The starting design is a 69-residue minibinder that lays two helices against a small, strand-rich domain of its target, dihydrolipoyllysine succinyltransferase. Nothing here has been tested in an assay: every structure and every effect on binding is a model's prediction.

Target sequence: MSVEIKVPKISEEGKSGVIIRWYRNEGDQVKEGEEICEVMIEKTTLRITAPSSGTLKIVKKDNDEIEEEEVIGFIES

Starting design: SEEEEAERAAYWREQLKRVRQLLRNHGVTDLPDDDEGMSEEELVELFDRLWPRLMRAVRAARAARRAAQ

The predicted pose of the binder on its target:
Amino acid sequence: MSVEIKVPKISEEGKSGVIIRWYRNEGDQVKEGEEICEVMIEKTTLRITAPSSGTLKIVKKDNDEIEEEEVIGFIES
Amino acid sequence: SEEEEAERAAYWREQLKRVRQLLRNHGVTDLPDDDEGMSEEELVELFDRLWPRLMRAVRAARAARRAAQ
């Protein structure tokens, strides 16, 4: 079972941003609600939390370009 | 209040620190790094100058990776 980790939508216009850093590594066990990644979209820094418990799979790496609602990783259980 | 203004300035200094680090990670080295004594307004203006540079660097890196595939 895979649950997508998505960049939150903070505006209606679909803003772009960047991954500042992941707090966890590929393959780490994470818990639902745990802060796992930090991103910056426009003038706003956001901390992304795990949507479920499980094993972290990273798709977008530190410093990569992202967009609102983009899938940046998965939680596999 | 003076405390609220200091908190907002500290917020923008932290945002600038992050943007400058991301720019350095993309090889941009000619960055203004002296924000001591800047007002909140001046810090926001500096951020507004740096953000487009960061997005340009990030977009160029993405294009380079696609070309290498």

At the center, the binder's Gln15, Arg18, Val19, Phe47 and Trp51 surround the target's Met40. On one side, the target's Lys43 meets the binder's Tyr11, Trp12, Phe47 and Asp48. On the other, the first helix reaches the target's Val18, Ile20 and Asn63, while arginines on the second pair with the target's Asp64 and Glu65. Each variant changes the working design, the best binder so far.

## Variant 1

The changes are Tyr11→Leu, Leu22→Asp, Met55→Phe and Val58→Ile. Tyr11 hydrogen-bonds to the target's Lys43 backbone, and Leu22 rests on its Val18, Ile20 and Asn63. Met55 lies against the target's Ser16, Gly17 and Glu65, the last shared with Val58.

Following these changes, the binder is predicted to bind far more weakly, and it cannot be placed reliably. Putting aspartate against a hydrophobic patch is a plausible cause, though any of the changes could contribute.

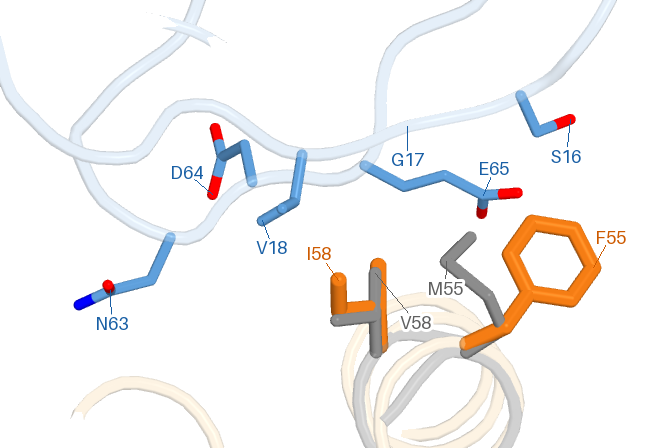
Met55→Phe and Val58→Ile on the earlier design's pose, with old side chains gray, new ones orange, and target residues, including Gly17, Val18 and Glu65, blue. These views use one predicted model apiece and draw its polar contacts as dashes; the discussion ignores those that don't recur across predictions.

## Variant 2

Asp30→Gly alters a loop residue with no lasting hold on the target, and Arg62→Lys replaces a salt-bridge partner of the target's Glu65.

The pair is predicted to be about binding-neutral and is not kept. Gly30 stays clear and Lys62 retains the bridge, suggesting that either positive side chain serves here.

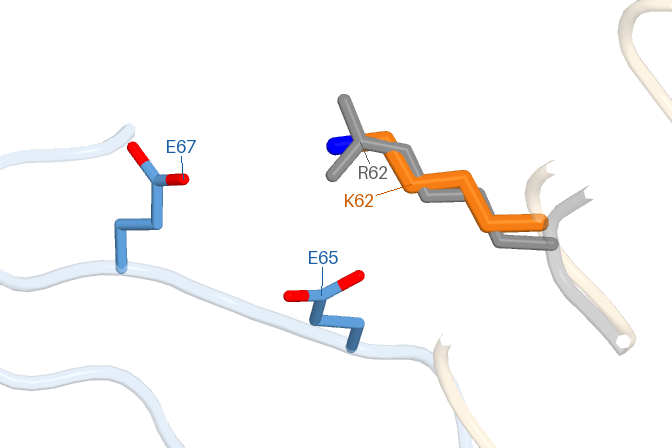
Arg62→Lys beside the target's Glu65 and Glu67.

## Variant 3

Arg62→Lys returns with Trp12→Leu, Pro32→Asp and Val44→Asp. Arg62 pairs with the target's Glu65, Trp12 leans on its Lys43, and Val44 grazes that lysine. Pro32 sits in the loop, off the interface.

Introduced into the working design, these changes produce a predicted gain in binding, and all are carried forward. Leu12 still covers the target's Lys43, and Asp44 adds a salt bridge to it. The binder's Tyr11 and Gln15 gain hydrogen bonds to the target's backbone. These gains may outweigh Lys62 trading its bridge for a position near the target's like-charged Lys60, and Leu22 and Asn25 leaving the target's Asn63. Asp44 is an attractive explanation but is not tested alone.

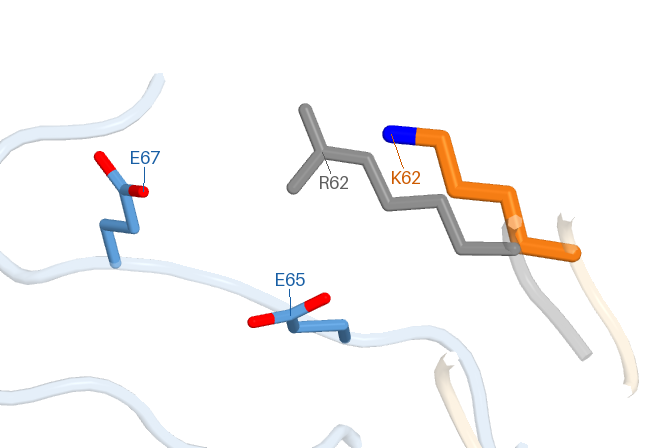
Arg62→Lys with the target's Glu65 and Glu67.

## Variant 4

Next come Gln15→Tyr, Trp51→Arg, Met55→Thr and Val58→His. Gln15 hydrogen-bonds to the target's Thr45 and Lys43 backbone, while Trp51 spans its Gly17, Met40, Ile41 and Glu42. Met55 skims the target's Ser16 and Gly17, and Val58 meets its Glu65.

The predicted call is far worse, with no dependable bound arrangement. Glycine has no side chain, so the target's Gly17 leaves room for a flat ring; a charged, flexible arginine probably fills that space poorly.

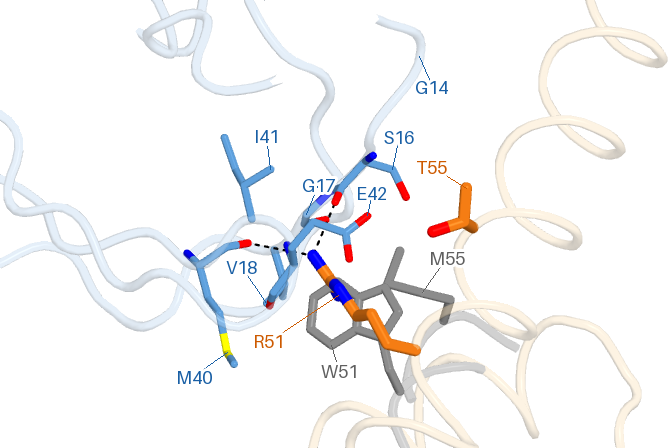
Trp51→Arg and Met55→Thr near the target's Gly17, Met40 and Glu42.

## Variant 5

This variant combines Leu12→Val, Phe47→Lys, Asp48→Ser and Trp51→Phe. Leu12 and Phe47 flank the target's Lys43, Asp48 pairs with its charge, and Trp51 covers the surface around the target's Met40.

It would seem that these changes leave predicted affinity much lower, and the model settles on no pose. Swapping a nearby acid for serine and adding a lysine likely makes the target's Lys43 unwelcome, while the smaller ring at 51 may cover too little.

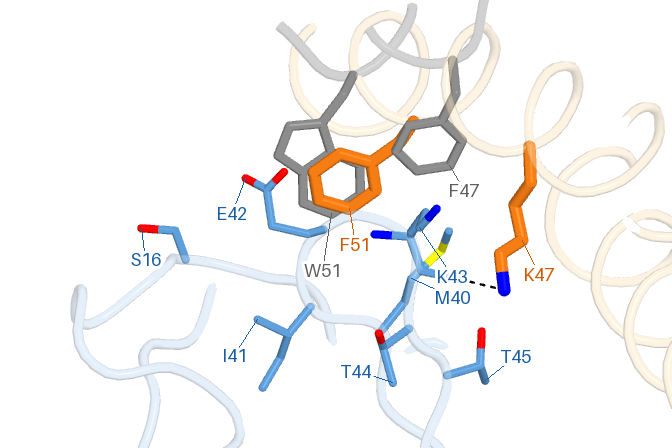
Trp51→Phe and Phe47→Lys near the target's Met40, Glu42 and Lys43.

## Variant 6

The changes are Gln15→Val, Arg18→Trp, Arg59→His and Arg65→Asp. Gln15 hydrogen-bonds to the target's Lys43 and Thr45, and the three arginines pair with the target's Glu38, Glu65 and Asp64, respectively.

Following these changes, modelled binding is weaker. Val15 and Trp18 both touch the target's Met40, and His59 hydrogen-bonds to its Glu65, but Asp65 finds no partner. The new nonpolar contact apparently cannot repay the lost salt bridges and glutamine hydrogen bonds.

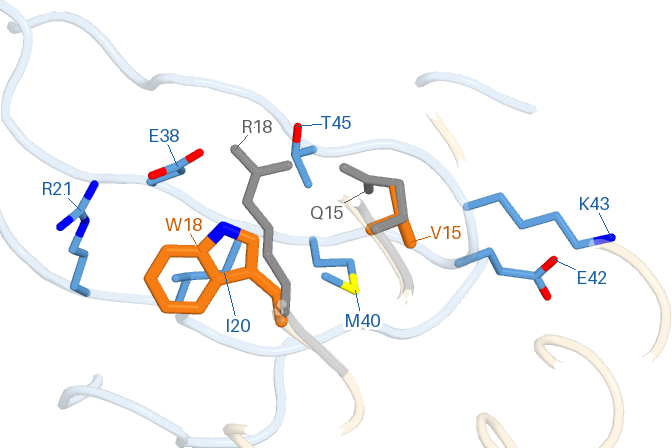
Gln15→Val and Arg18→Trp near the target's Ile20, Glu38 and Met40.

## Variant 7

Here the changes are Gln15→Met, Phe47→Trp, Met55→Leu and Arg65→Phe. Gln15 bonds to the target's Lys43 and Thr45, and Phe47 lies along its Glu42 and Lys43. Met55 brushes the target's Ser16 and Gly17, and Arg65 pairs with its Asp64.

The set is a predicted loss for binding. Met15 and Trp47 reach the target's Met40, Leu55 makes only glancing contact, and Phe65 disengages. Trp51 shifts from the target's Ile41 and Glu42 toward its Val18. Again, giving up polar bonds for greasy side chains seems a poor trade.

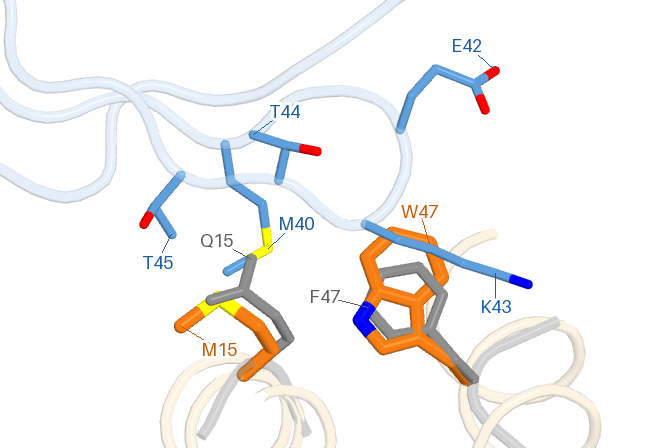
Gln15→Met and Phe47→Trp near the target's Met40, Lys43 and Thr45.

## Variant 8

Leu31→Lys lies in the loop and Arg66→Glu near the end of the second helix. Neither original residue holds the target.

Introduced into the working design, the pair produces essentially no net change in predicted binding and is set aside. Both new side chains stay off the interface, which probably explains the tolerance, although Trp51 loses touch with the target's Ile41.

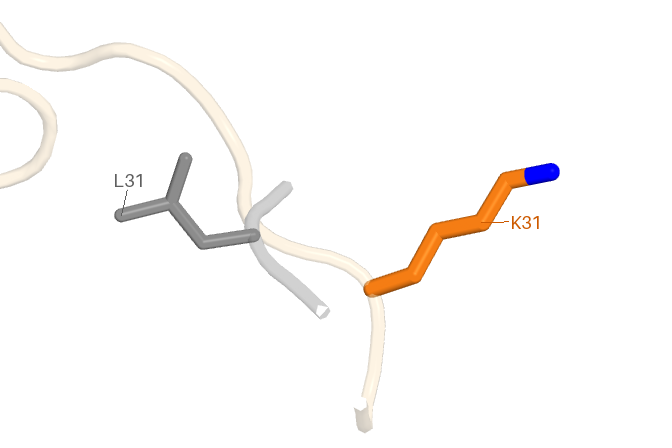
Leu31→Lys, with no target residue close enough to draw.

## Variant 9

This variant makes Tyr11→Thr, Arg18→Glu, Asp48→Tyr and Trp51→Lys. Tyr11 bonds to the target's Thr45 backbone, Arg18 and Asp48 pair with its Glu38 and Lys43, and Trp51 lies over its Gly17 and Met40.

The computed call is far worse, and no credible complex emerges. Glu18 would face a like charge, Tyr48 cannot form a salt bridge, and the central ring is gone. Any of these could be responsible.

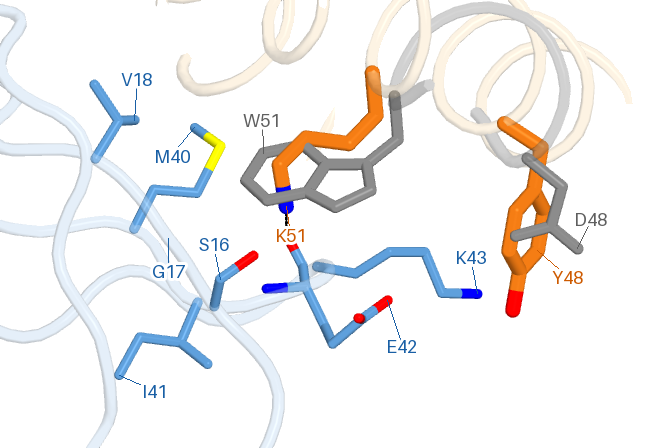
Trp51→Lys and Asp48→Tyr near the target's Gly17, Met40 and Lys43.

## Variant 10

The changes are Arg8→Met, Phe47→Tyr, Met55→Asp and Arg65→Ile. Arg8 sits near the target's like-charged Lys43, and Phe47 contacts its Glu42 and Lys43. Met55 skims the target's Ser16 and Gly17, while Arg65 pairs with its Asp64.

It would seem that this set leaves modelled affinity far lower, with the binder's placement uncertain. Adding an acid at 55 and removing a base at 65 probably suits this acidic side of the target badly.

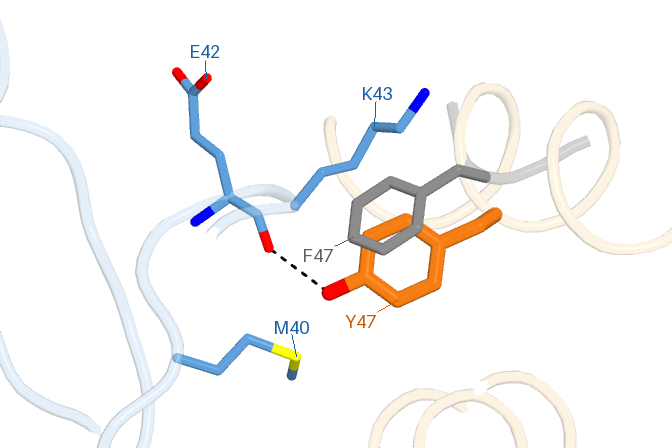
Phe47→Tyr beside the target's Met40, Glu42 and Lys43.

## Variant 11

Leu23→Phe falls in the first helix and Glu45→Arg in the second. Neither position has a persistent target contact.

Following these changes, the binder is predicted to bind more strongly, and this becomes the working design. The new residues also stay off the target, but Leu22 now rests on the target's Val18 and Asn25 regains its hydrogen bond to the target's Asn63. The effect may be indirect, through how the helices sit together.

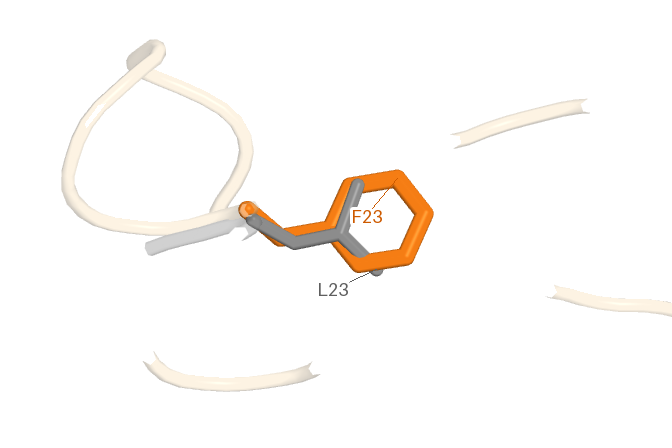
Leu23→Phe, with no target residue within drawing range.

## Variant 12

His26→Asn accompanies Phe47→Tyr. His26 hydrogen-bonds to the target's Asn63 backbone, and Phe47 lies against its Met40, Glu42 and Lys43.

The pair is about binding-neutral in the model and is not adopted. Asn26 only grazes the target's Asn63, while Tyr47 gains a hydrogen bond to its Glu42 backbone. Arg18 gains one to the target's Thr45, but Gln15 and Val19 leave its Met40. Gains and losses may cancel, and Tyr47 looks an unlikely sole cause of variant 10's result.

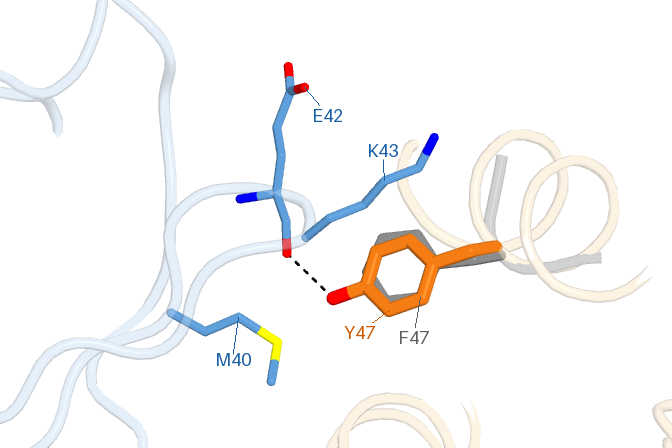
Phe47→Tyr with the target's Met40, Glu42 and Lys43.

## Variant 13

Next are Val19→Met, Asp44→Tyr, Phe47→Leu and Val58→Arg. Val19 and Phe47 touch the target's Met40, Asp44 pairs with its Lys43, and Val58 sits against its Glu65.

Introduced into the working design, they produce a large predicted loss in binding, leaving no trustworthy pose. A salt bridge is removed, and long side chains replacing both valines may crowd the interface.

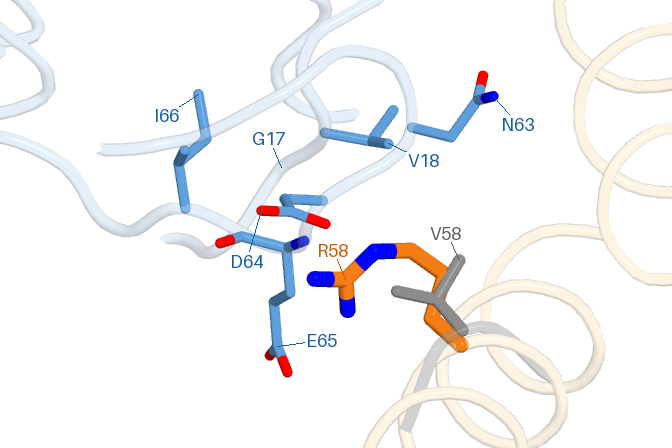
Val58→Arg on the earlier design's pose, near the target's Val18, Asp64 and Glu65.

## Variant 14

Phe47→Ala removes the ring lying against the target's Met40, Glu42 and Lys43. Lys62→Tyr removes a positive charge near the target's Lys60.

The predicted call is no real difference, so the working design stands. Ala47 touches only the target's Lys43, Asp44 also nestles against that lysine, and Tyr62 has no steady partner. The ring at 47 seems more dispensable than its contacts suggest, though relief of repulsion at 62 could mask a cost.

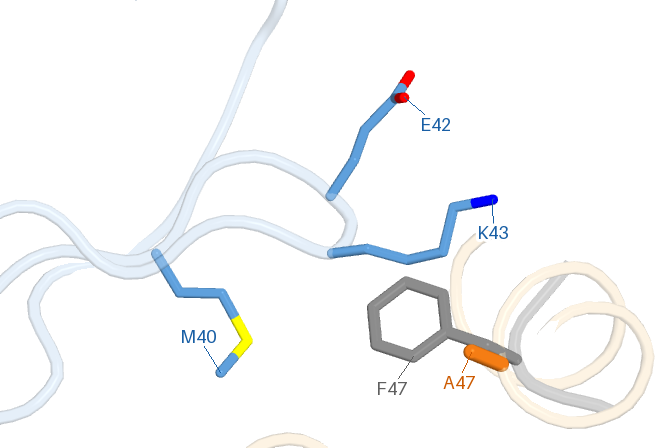
Phe47→Ala beside the target's Met40, Glu42 and Lys43.

## Variant 15

Glu2→Pro alters the start of the first helix, off the interface. His26→Val replaces a residue that touches the target's Asn63 and bonds to its backbone.

It would seem that the pair leaves predicted affinity much higher, and both changes are kept. Pro2 makes no contact, and Val26 merely brushes the target's Asn63. However, Met55 moves from the target's Glu65 to its Val18, Val58 reaches its Asp64, and Lys62 forms a salt bridge with that aspartate. Valine may let the second helix seat better, while proline is well suited to a helix's first turn. Their contributions cannot be separated.

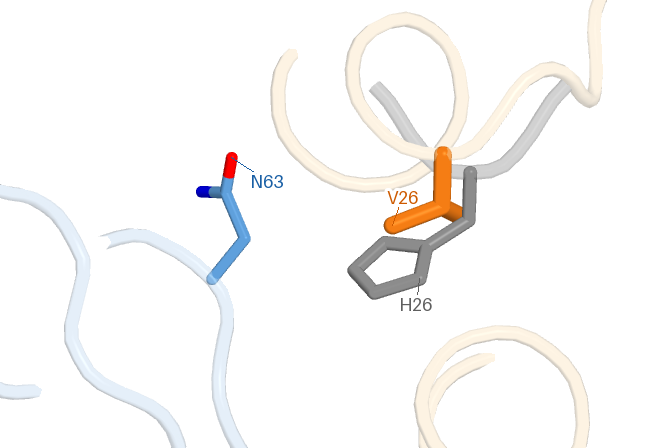
His26→Val next to the target's Asn63.

## Variant 16

Arg20→Phe, in the first helix, comes with Leu31→Lys in the loop. Neither original residue engages the target.

Following these changes, predicted binding is far weaker, and the model cannot position the binder with confidence. Interface contacts do not explain this. Lys31 was tolerated in variant 8, so Phe20, or the combination in this newer background, may disturb the binder's fold.

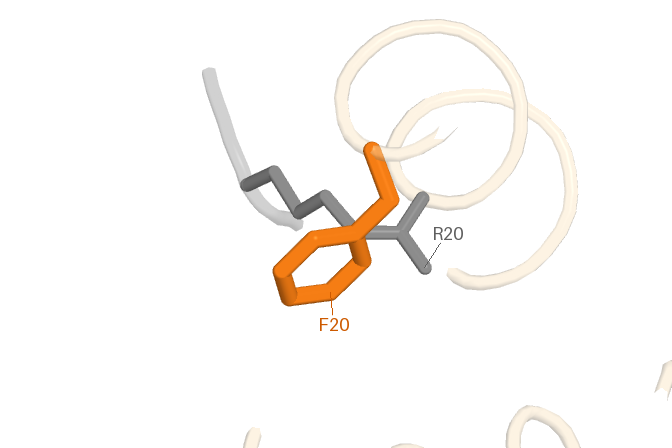
Arg20→Phe on the earlier design's pose, with no target residue near enough to draw.

## Variant 17

Val19→Ala trims a side chain touching the target's Met40, and Arg59→Gln replaces a salt-bridge partner of its Glu65.

The pair is a computed loss for binding. Ala19 hardly reaches the methionine, and Gln59 stays against the glutamate without a charge to pair with it. Both losses plausibly matter.

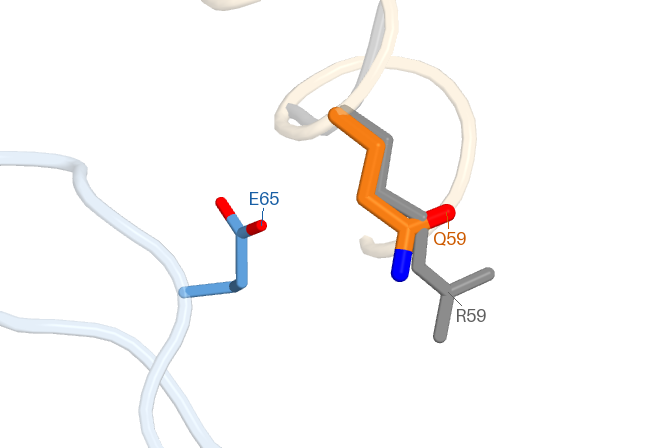
Arg59→Gln beside the target's Glu65.

## Variant 18

Leu22→Ala shortens a residue resting on the target's Val18, and Arg59→Val replaces the arginine paired with its Glu65.

Introduced into the working design, these changes produce a predicted loss in binding. Ala22 falls out of contact, and Val59 touches the glutamate without a bridge. Val58 reaches the target's Val18 and Lys62 picks up its Glu65, but these substitutes apparently fall short.

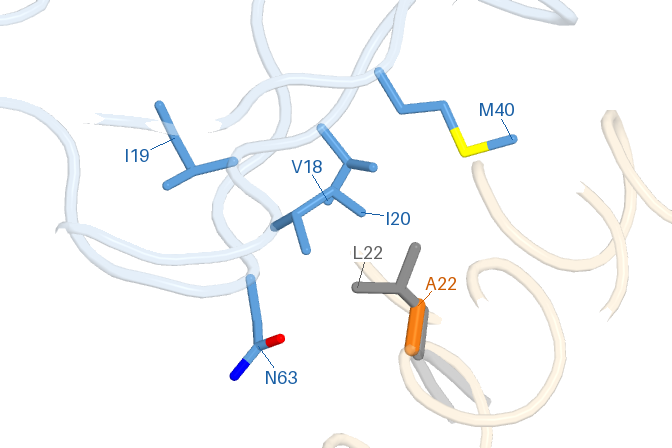
Leu22→Ala near the target's Val18, Ile20 and Asn63.

## Variant 19

Glu7→Ala and Asp30→Gly remove acids from the first helix and the loop. Neither has a lasting target contact.

The modelled call is no real difference, and the pair is not kept. Both replacements remain off the interface, consistent with the tolerance of Gly30 in variant 2.

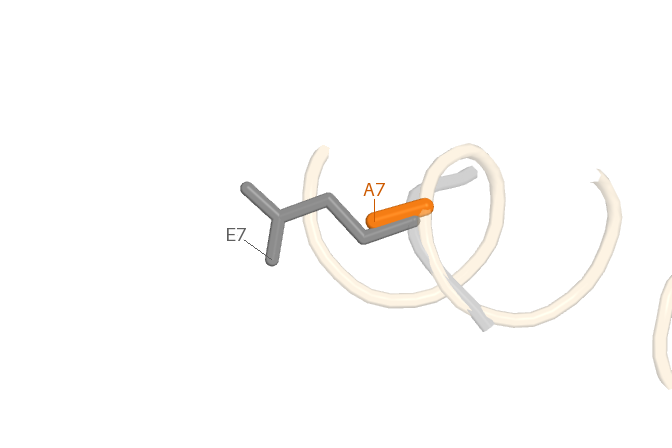
Glu7→Ala, with no target residue close enough to show.

## The resulting design

The best design overall is variant 15, predicted to bind far better than the start, with a confidently modelled interface. It carries Glu2→Pro, Trp12→Leu, Leu23→Phe, His26→Val, Pro32→Asp, Val44→Asp, Glu45→Arg and Arg62→Lys.

Final sequence: SPEEEAERAAYLREQLKRVRQLFRNVGVTDLDDDDEGMSEEELDRLFDRLWPRLMRAVRAAKAARRAAQ

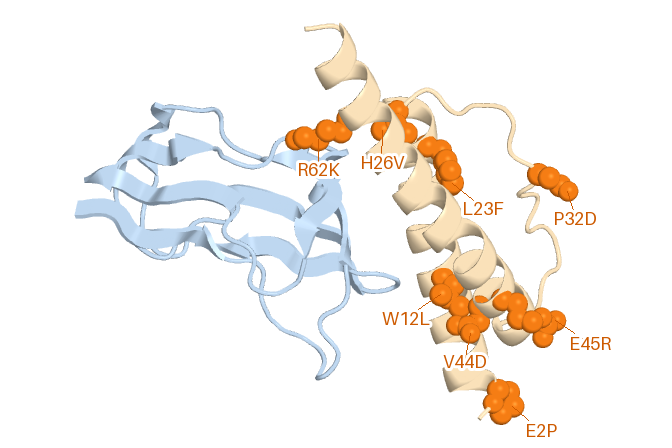
The whole final complex, with the target pale blue, the binder pale orange, and side chains that differ from the start as orange spheres.

## What this target wants

The predictions favor a fitted nonpolar center over the target's Gly17, Val18 and Met40, supplied by the binder's Val19, Leu22, Trp51 and Met55, with a compact Val58 alongside. Every variant replacing Trp51 fares far worse, though always with other changes present. Position 47 is more forgiving, accepting tyrosine or alanine in some combinations.

Around that center, the predictions favor matched polar groups. The binder's Asp44 and Asp48 pair with the target's Lys43, while Tyr11 and Gln15 hydrogen-bond to its Lys43 and Thr45, and Asn25 to its Asn63. Positive side chains answer the target's acids: Arg18 for Glu38, Arg59 for Glu65, and Lys62 and Arg65 for Asp64. Valine at binder position 26 belongs to the best design despite giving up a hydrogen bond.

The predictions argue against putting charges in the nonpolar center, trimming Val19 or Leu22 while dropping Arg59, and trading polar bonds for hydrophobic bulk. They also counsel care away from the interface, where changes can be neutral, helpful or severely harmful to modelled binding.